Q: The target is a leucine-rich repeat protein from Perkinsela sp. CCAP 1560/4, possibly just one domain of it: MVHDNEDFKWSCKTENGTGTLGFEFLPCSMKTLRMFINALSGTIQLADLPGKIEVVYLYDNQMTGSLNFDRLPATVRTLNLSENKYTGEVSLENFPKCLEYLSLANNQLSDTICLTALSPAFESMYLEKNNFEGSVDFTRLPKSVRSIQLSENRFYLII

The starting design is a 64-residue minibinder: MSLSDGFELRLFRVRSRDDDDDDAYLIEVLDADGDIAIEMEVSADAGLTPEQARAMVERLFGDA

This is the structural model for those sequences.
């Protein structure tokens, strides 16, 4: 790695976040966003992510609100939103074809989920420690799947 | 969204090893302990300045 423009410093002023994280202000060429702050609050709109984004880590914070995966950019391969306070139901039926990794573990997500439409590139899914319920059908997983974790939920039947 | 005071922003240009690829920029925001709080990777053919990188982080949190 060639190191340019490394000598400046400044501090970001932050206090309380109650609004929506400004994904729409990120440049359209952004490929990765990893946030390890541990104290972020507020909400997100995944549809606002830059159109070439591949990797998003926003785990272990205090984020709230609901999650809509139906308009994720087609380029997303990795999405880690674990260890937050997200609520509501989610649909896993319109994933990007290249999605490989999803973690929603340790949130307050609820209702049913469907695993019959996972992308052919999909490898790992972590949904444990939520309020998911109903039945889950494992008979149609892509051959690429290496791990799916569902423990500590309210599933009635896992086939 | 909020960041604590005392964060440091660093901007790195990653030169492409292939002449046909655009250069990538790595933006690191470090906390007071020197640990990475935010990491962003951006491809740019026109370049990215430290001022633009700072504005990007500030707008993400509504501080612009």
């Amino acid at each position: 790695m060639v190191h340019d423009n490394e000598d400046f410093k400044w501090s970001c002023k932050t206090e309380n976040g109650t609004g929506t994280l400004g994904f729409e202000f990120l440049p359209c060429s952004m490929k990765t966003l990893r946030m390890f702050i541990n104290a972020l609050s507020g909400t997100i709109q995944l549809a606002d992510l830059p159109g070439k984004i591949e990797v998003v880590y926003l785990y272990d914070n205090q984020m709230t609100g609901s999650l809509n995966f139906d308009r994720l950019p087609a380029t997303v391969r990795t999405l880690n939103l674990s260890e937050n306070k997200y609520t509501g139901e989610v649909s896993l039926e319109n994933f990007p074809k290249c999605l490989e990794y999803l973690s929603l573990a340790n949130n307050q997500l609820s209702d049913t989920i469907c695993l019959t439409a996972l992308s052919p590139a999909f490898e790992s899914m972590y949904l444990e420690k939520n309020n998911f319920e109903g039945s889950v059908d494992f008979t149609r997983l892509p051959k690429s799947v290496r791990s799916i974790q569902l423990s500590e939920n309210r599933f009635y039947l896992i086939i | 969204m909020s960041l604590s005071d005392g964060f440091e922003l660093r901007l790195f240009r990653v030169r492409s090893r292939d002449d046909d690829d655009d250069d990538a920029y790595l933006i690191e925001v470090l906390d007071a302990d020197g640990d990475i709080a935010i990491e962003m990777e951006v491809s740019a053919d026109a370049g990215l300045t430290p001022e633009q990188a700072r504005a990007m982080v500030e707008r993400l949190f509504g501080d612009a």

Where do they meet?

A: The binder's third strand, residues 37 to 43, pairs with the target's backbone between Ser29 and Phe36. Its helix covers target Trp10, Leu21, Phe25 and Leu26, while its N-terminal loop and first strand lie against the target's N-terminal stretch. All structures and binding outcomes here are computed predictions, not measurements.

Q: The starting design is the baseline, the best so far. Its Arg59 rests on target Phe25, and Asp63 grazes target Lys13 and Thr14. Does Arg59Pro+Asp63Lys send binding up, down or flat?

A: Far down, by prediction, with no reliable pose. Proline probably disrupts the helix, though the charge reversal may contribute.

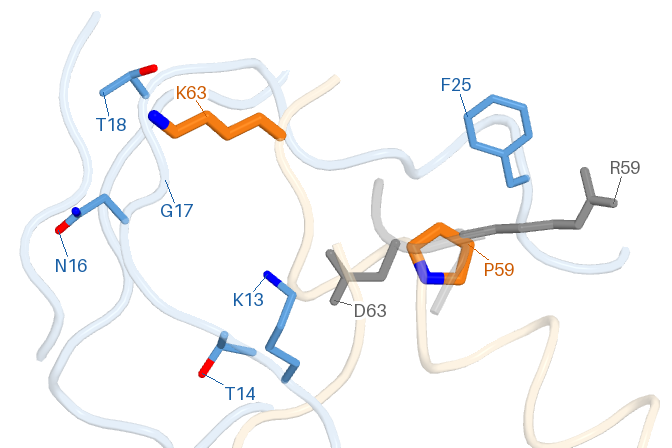
Arg59Pro+Asp63Lys near target Lys13, Thr14 and Phe25, with old side chains gray, new ones orange and target residues blue. Here and below, any dashes link polar atoms that lie close in one sampled model; the discussion ignores those that don't recur across predictions.

Q: Would Leu11Ile+Arg13Ile+Pro50Ser help or hurt? Leu11 brushes target residues 4 to 6, Arg13 lies against target Asp4, and Pro50 against target Phe8.

A: Hurt, badly, in the prediction. No convincing complex forms, perhaps because Asp4 loses a positive neighbor and Phe8 a nonpolar one.

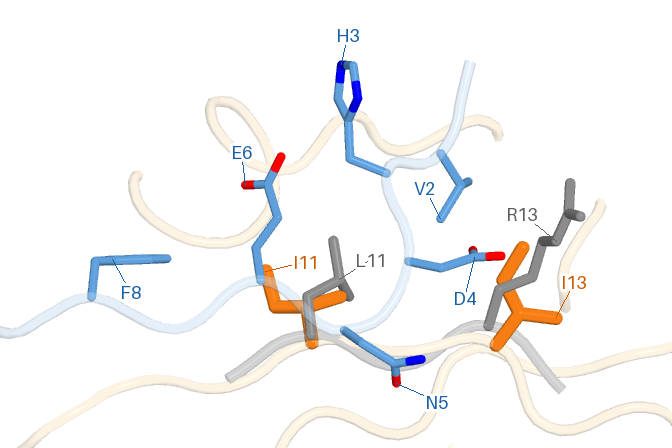
Leu11Ile and Arg13Ile beside target Asp4, Asn5 and Glu6.

Q: Met1 touches target Leu21, Ser41 and Met63; Ser2, target Thr14 and Glu15; Leu3, target Cys12, Thr14 and Ile37. True or false: Met1His+Ser2Thr+Leu3Arg binds less tightly than the baseline.

A: True, it is predicted to bind far less tightly, with no dependable pose. Histidine and arginine may suit those partly greasy contacts poorly.

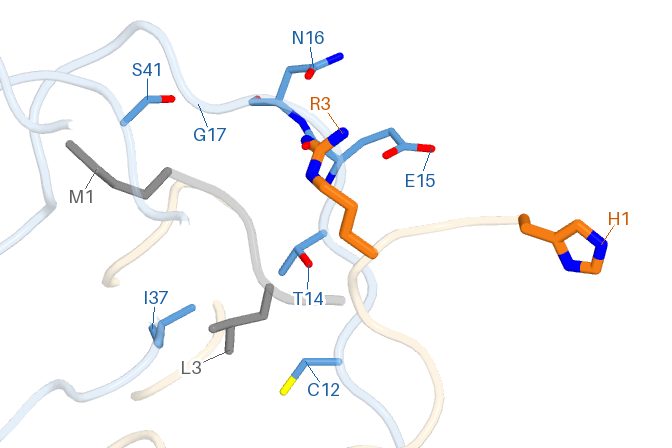
Met1His and Leu3Arg near target Cys12, Thr14, Ile37 and Ser41.

Q: Asp5 skims target Ser11 and Cys12, Leu11 skims target residues 4 to 6, and Ser43 makes a backbone hydrogen bond with target Ser29. Does Asp5Glu+Leu11Met+Ser43Gly outperform the baseline?

A: No, it is predicted to underperform, and its placement is uncertain. Glycine might loosen the strand's end, but no mutation is isolated.

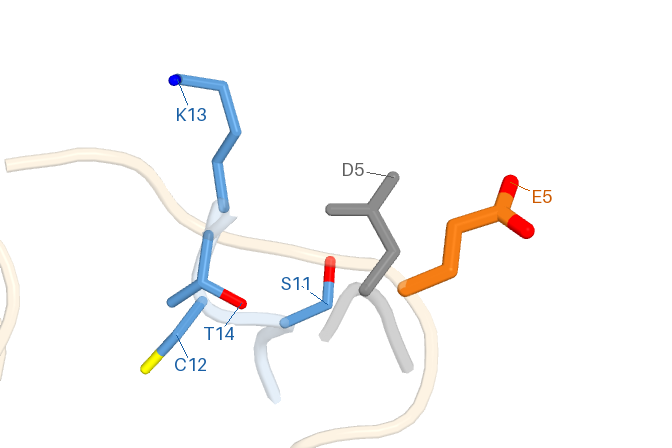
Asp5Glu beside target Ser11 and Cys12.

Q: Glu41 pairs with target Lys31 and Thr32, Arg59 lies on target Phe25, and Phe61 on target Leu21, Ile37 and Leu40. True or false: Glu41Asp+Arg59Pro+Phe61His would outperform the baseline.

A: False, it would underperform by far, as modelled, without a credible pose. Proline again interrupts the helix, aspartate favors strands less, and histidine brings polarity to a hydrophobic patch. Any could be responsible.

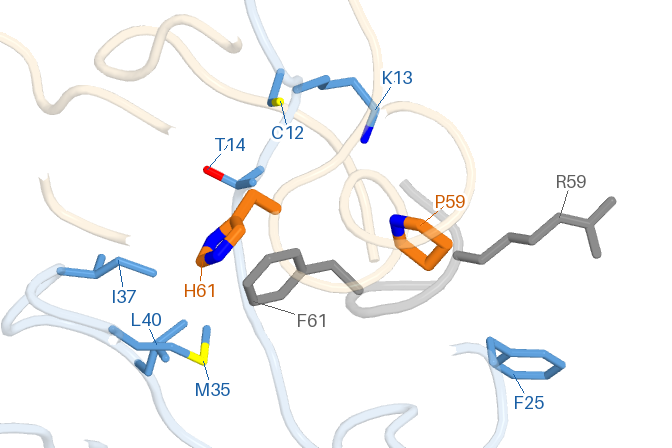
Arg59Pro and Phe61His near target Phe25, Ile37 and Leu40.

Q: Glu8 lightly touches target Lys9 and Trp10, and Ala64 has no steady partner. Is Glu8Ser+Ala64Leu likely to be harmful?

A: No, it is predicted to be beneficial and becomes the baseline. Leu64 settles on target Gly19, Thr20 and Leu21, while Ser8 only grazes target Asp7 and Phe8. The larger side chain plausibly extends the hydrophobic interface, though serine may share the credit.

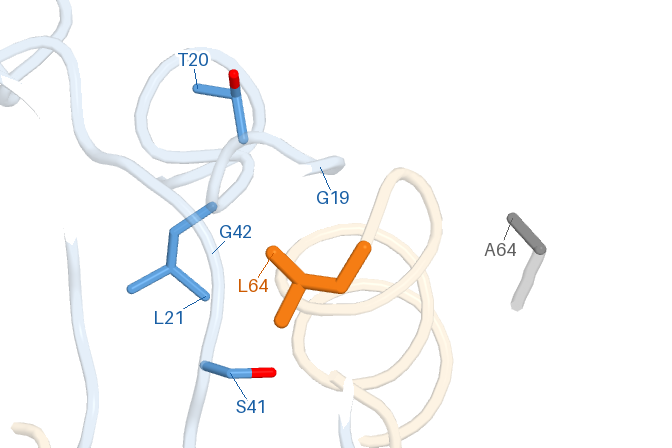
Ala64Leu beside target Gly19, Thr20 and Leu21.

Q: Met1 now sits on target Ala39, Phe7 on target Trp10, and Arg54 on target Phe8. Up, down or flat for Met1Ile+Phe7Val+Arg54Leu?

A: The prediction goes sharply down. Ile1 reaches target Leu40 and Leu54 meets both aromatic rings, but Val7 barely reaches Trp10. Losing ring-to-ring packing may matter, as may losing arginine's charge.

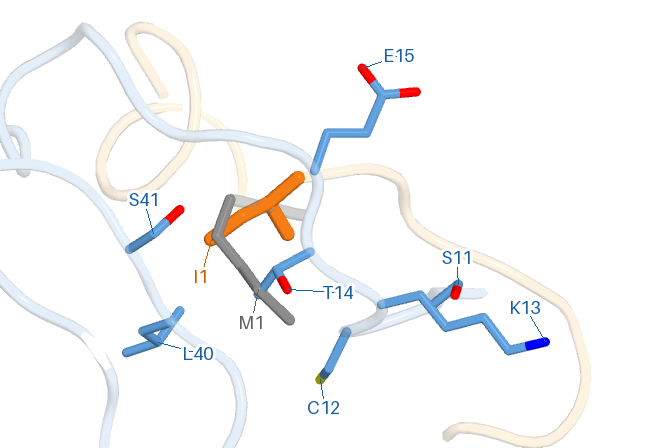
Met1Ile near target Leu40 and Ser41.

Q: Ala37 pairs with target Phe36 and nestles against target Ile37, and Arg59 covers target Phe25. Would Ala37Val+Arg59Phe help or hurt?

A: Hurt, the model says. The binder shifts: Val37 keeps the backbone bond but leaves Ile37, and Phe59 ends up brushing target Phe8 and Lys9. Either bulkier shape may fit the original arrangement poorly.

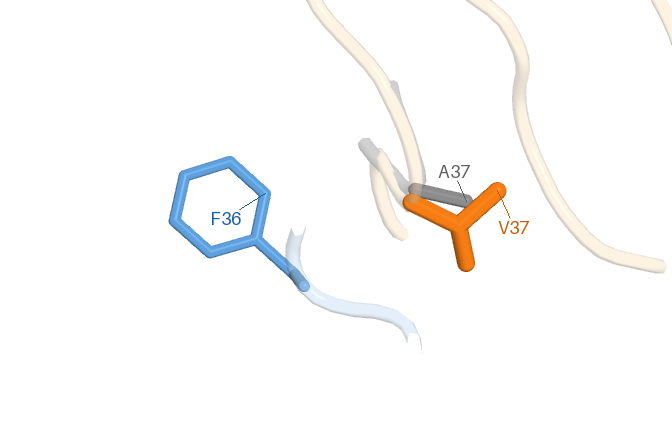
Ala37Val beside target Phe36.

Q: Leu3 pairs with target Cys12 and, like Ala37, touches target Ile37; Val57 sits on target Trp10. True or false: Leu3Met+Ala37Arg+Val57Arg binds less tightly.

A: True, predicted binding is much weaker, and no pose is trustworthy. Two long, charged side chains probably cannot replace small ones against nonpolar partners.

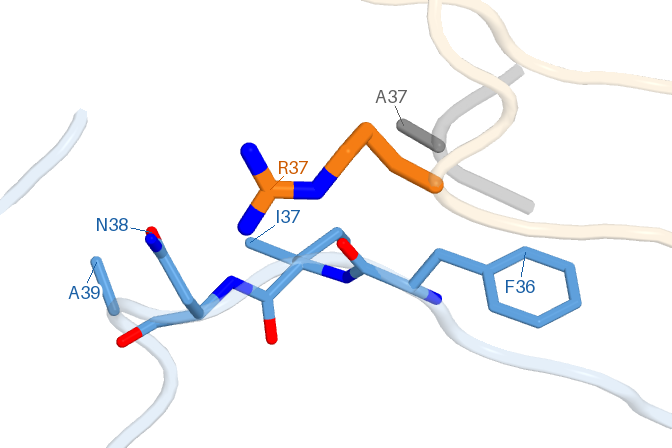
Ala37Arg near target Phe36 and Ile37.

Q: Ser2 has no stable contact. Leu60 lies among target Leu21, Gly22, Phe23, Leu26 and Met35. Does Ser2Arg+Leu60Met outperform the baseline?

A: No, it underperforms in the prediction. Met60 keeps those partners except Phe23, Arg2 grazes target Phe8, and the binder moves, taking Leu9 and Arg54 off Phe8. Arg2 may be intruding there, but the two effects cannot be separated.

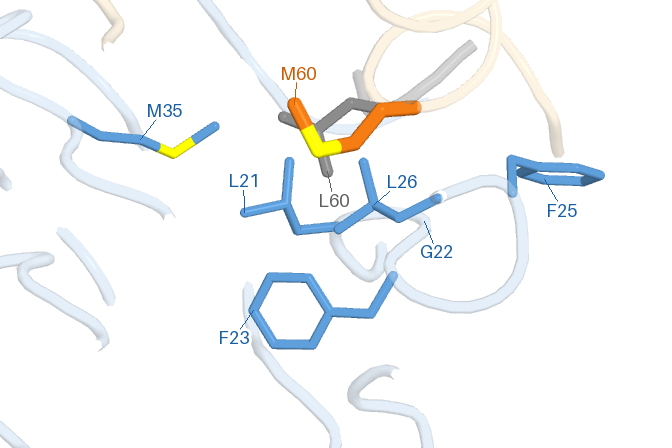
Leu60Met among target Leu21, Phe23, Leu26 and Met35.

Q: Arg10 skims target Asp4, Glu41 pairs with target Lys31 and Thr32, and Val42 fits against target Pro27, Ser29 and Met30. True or false: Arg10Lys+Glu41Asn+Val42Gln would outperform the baseline.

A: False, it is expected to do far worse, with no reliable pose. Asparagine is a poor strand former and glutamine is polar where valine was snug, so the pairing strand likely suffers.

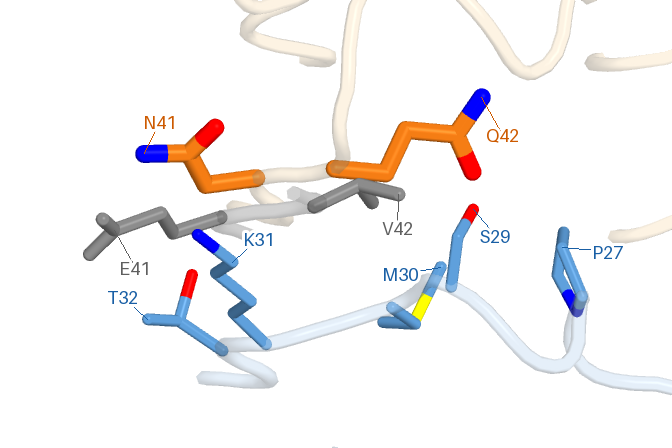
Glu41Asn and Val42Gln along target Pro27, Met30, Lys31 and Thr32.

Q: Phe12 and Arg13 barely reach the target's first residues, while Phe61 presses on target Leu21, Met35, Ile37 and Leu40. Is Phe12Val+Arg13Lys+Phe61Leu likely to be harmful?

A: No, it is computed to be beneficial, and all three carry forward. Val12 rests on target Met1 and His3, Lys13 pairs with the backbone of target Val2, and Arg54 gains a salt bridge to target Glu6. Leu61 touches its patch only lightly. The gain may come from better seating of the target's N-terminus.

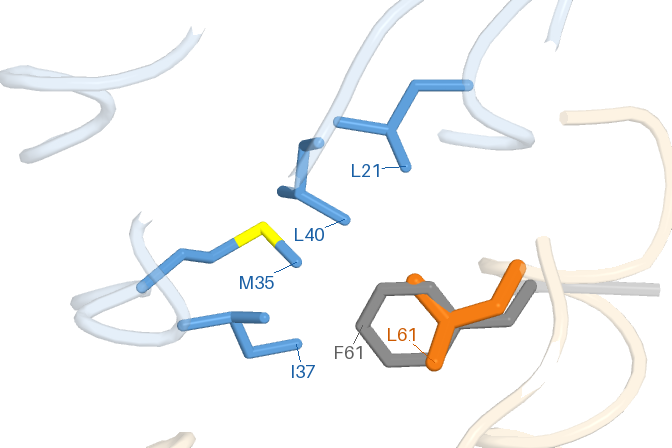
Phe61Leu facing target Leu21, Met35, Ile37 and Leu40.

Q: Leu11 now pairs with target Asp4, Val12 touches target Met1 and His3, and Leu60 occupies its pocket by target Leu21 and Leu26. Up, down or flat for Leu11Met+Val12Phe+Leu60Met?

A: Up, as predicted, making this mutant the baseline. Met11 and Phe12 hold no steady contacts, but Met60 trades target Phe23 for Leu33. Flexible methionine may reach further into the pocket. Yet it lost when paired with Ser2Arg, so any benefit may depend on its surroundings.

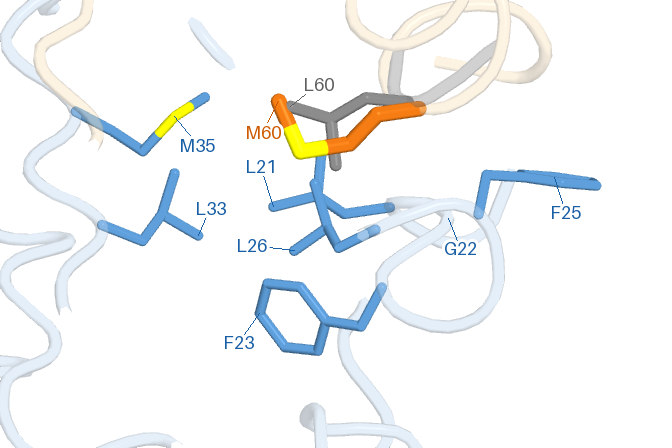
Leu60Met among target Leu21, Leu26, Leu33 and Met35.

Q: Ser16 just brushes target Lys31, and Asp63 target Gly19 and Thr20. Would Ser16Ala+Asp63Ala help or hurt?

A: Neither, really, by prediction, so the baseline stays. Ala16 has no lasting contact and Ala63 only glancing ones, suggesting both positions are peripheral.

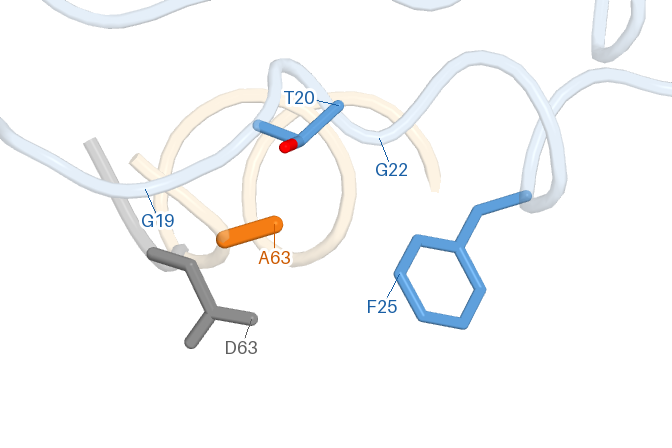
Asp63Ala near target Gly19, Thr20, Gly22 and Phe25.

Q: Met1 rests on target Leu40 and Ile36 on target Phe36. Glu39 makes a backbone bond and a salt bridge with target Arg34. True or false: Met1Gln+Ile36Phe+Glu39Lys binds less tightly.

A: True, modelled binding is far weaker. The strand slips two residues, pairing Lys39 with target Phe36 and Glu41 with Arg34. Gln1 leaves Leu40, and the binder's Phe36 finds no steady partner. Repulsion between lysine and Arg34 is a plausible cause.

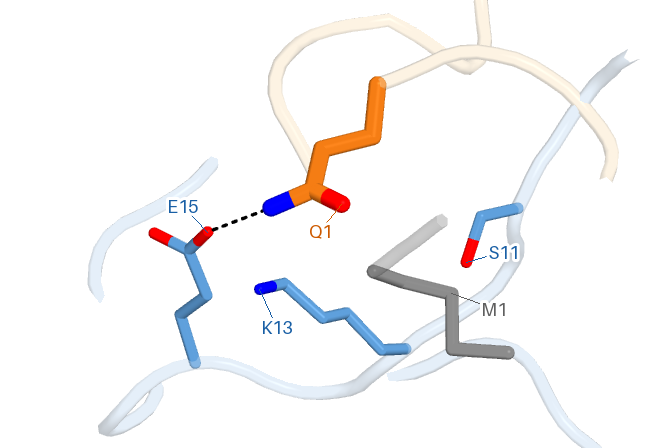
Met1Gln near target Ser11, Lys13 and Glu15.

Q: Leu9 has no steady partner, and Ile38 lies on target Met35 and Ile37. Does Leu9Phe+Ile38Leu outperform the baseline?

A: No, it is predicted to fall far short. Leu38 loses Met35, and the strand slips in the same way, even with Glu39 intact. Isoleucine's branched, strand-favoring shape may hold the alignment, though Phe9, which stays off the target, could disturb the binder's fold.

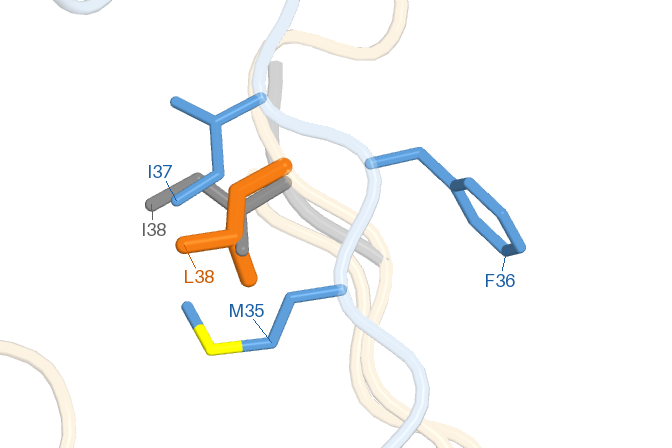
Ile38Leu beside target Met35, Phe36 and Ile37.

Q: Ser4 and Gly6 make no steady contacts, and Asp5 grazes target Lys9. True or false: Ser4Asn+Asp5Gly+Gly6Pro would outperform the baseline.

A: False, the prediction is about a tie, and the baseline stands. Pro6 meets Lys9 and Leu3 gains target Ile37 and Ala39, while Met1 leaves target Leu40. The loop seems to swap one set of contacts for a comparable one.

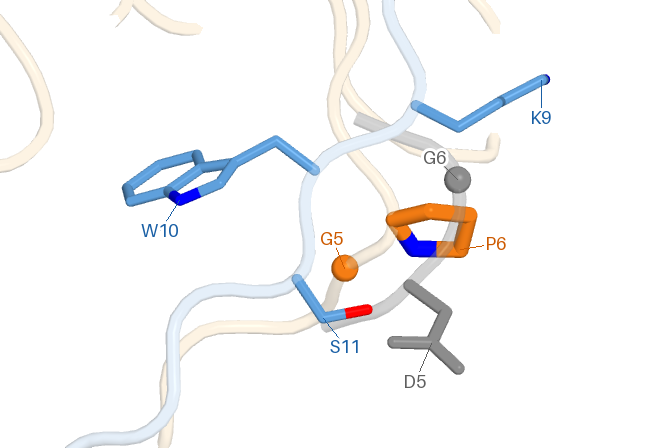
Asp5Gly and Gly6Pro near target Lys9, Trp10 and Ser11.

Q: Phe12 has no stable contact, and Glu58 skims target Phe8 and Trp10. Is Phe12Glu+Glu58Asp likely to be harmful?

A: No, it is predicted to be neutral and is not kept. Neither new residue holds on to the target, so probably little is at stake.

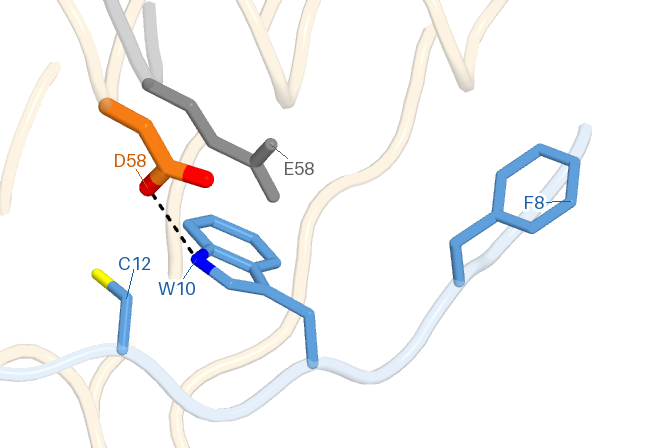
Glu58Asp near target Phe8, Trp10 and Cys12.

Q: Ile36 lies on target Phe36, Glu39 bridges to target Arg34, and Pro50 now has no steady partner. Up, down or flat for Ile36Tyr+Glu39Arg+Pro50Tyr?

A: Steeply down in the prediction. The binder shifts and Ala37 loses its backbone bonds. Tyr36 and Arg39 land on target Phe8, Arg39 also touches target Phe36, and Tyr50 stays clear. A positive residue again seems unsuited to facing Arg34, although both such mutants also put a ring at position 36.

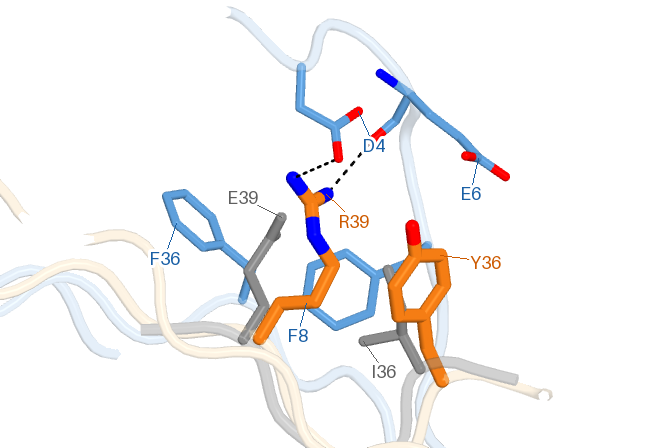
Ile36Tyr and Glu39Arg near target Phe8 and Phe36.

Q: Which design is best overall?

A: The one carrying Glu8Ser+Leu11Met+Arg13Lys+Leu60Met+Phe61Leu+Ala64Leu, with position 12 back to phenylalanine. It is predicted to bind far better than the start, with a confidently modelled interface: MSLSDGFSLRMFKVRSRDDDDDDAYLIEVLDADGDIAIEMEVSADAGLTPEQARAMVERMLGDL

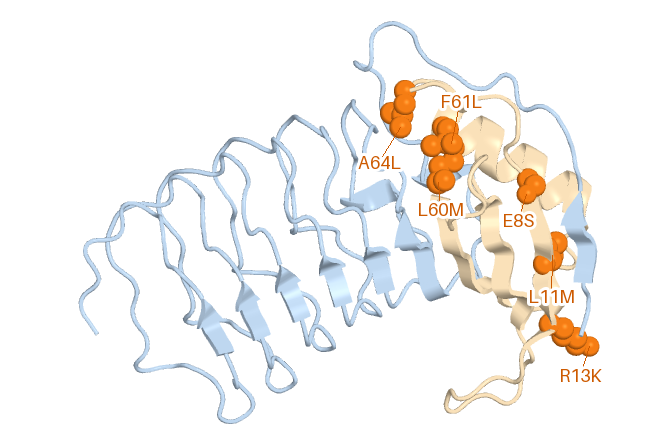
The final complex, with the target pale blue, the binder pale orange and side chains that differ from the start as orange spheres.

Q: What does this target want from a binder?

A: The predictions favor a well-aligned pairing strand: Ile36 against target Phe36, a small Ala37, branched Ile38 on target Met35 and Ile37, acidic Glu39 opposite target Arg34, and Glu41 along target Thr32. Hydrophobic Met40 and Val42 cover target Met30.

They also favor nonpolar Met56, Met60 and Leu64 over the patch around target Leu21 and Leu26, with position 61 kept hydrophobic. Arg54 suits target Glu6 and Phe8, and Arg59 lies on target Phe25. Binder positions 4 to 6, 12, 16, 58 and 63 look tolerant.

They disfavor proline at 59, positive charge at 39, bulk at 36 or 37, and polar replacements at 1, 3, 42, 57 or 61. Every mutation came with others, so these preferences remain inferences.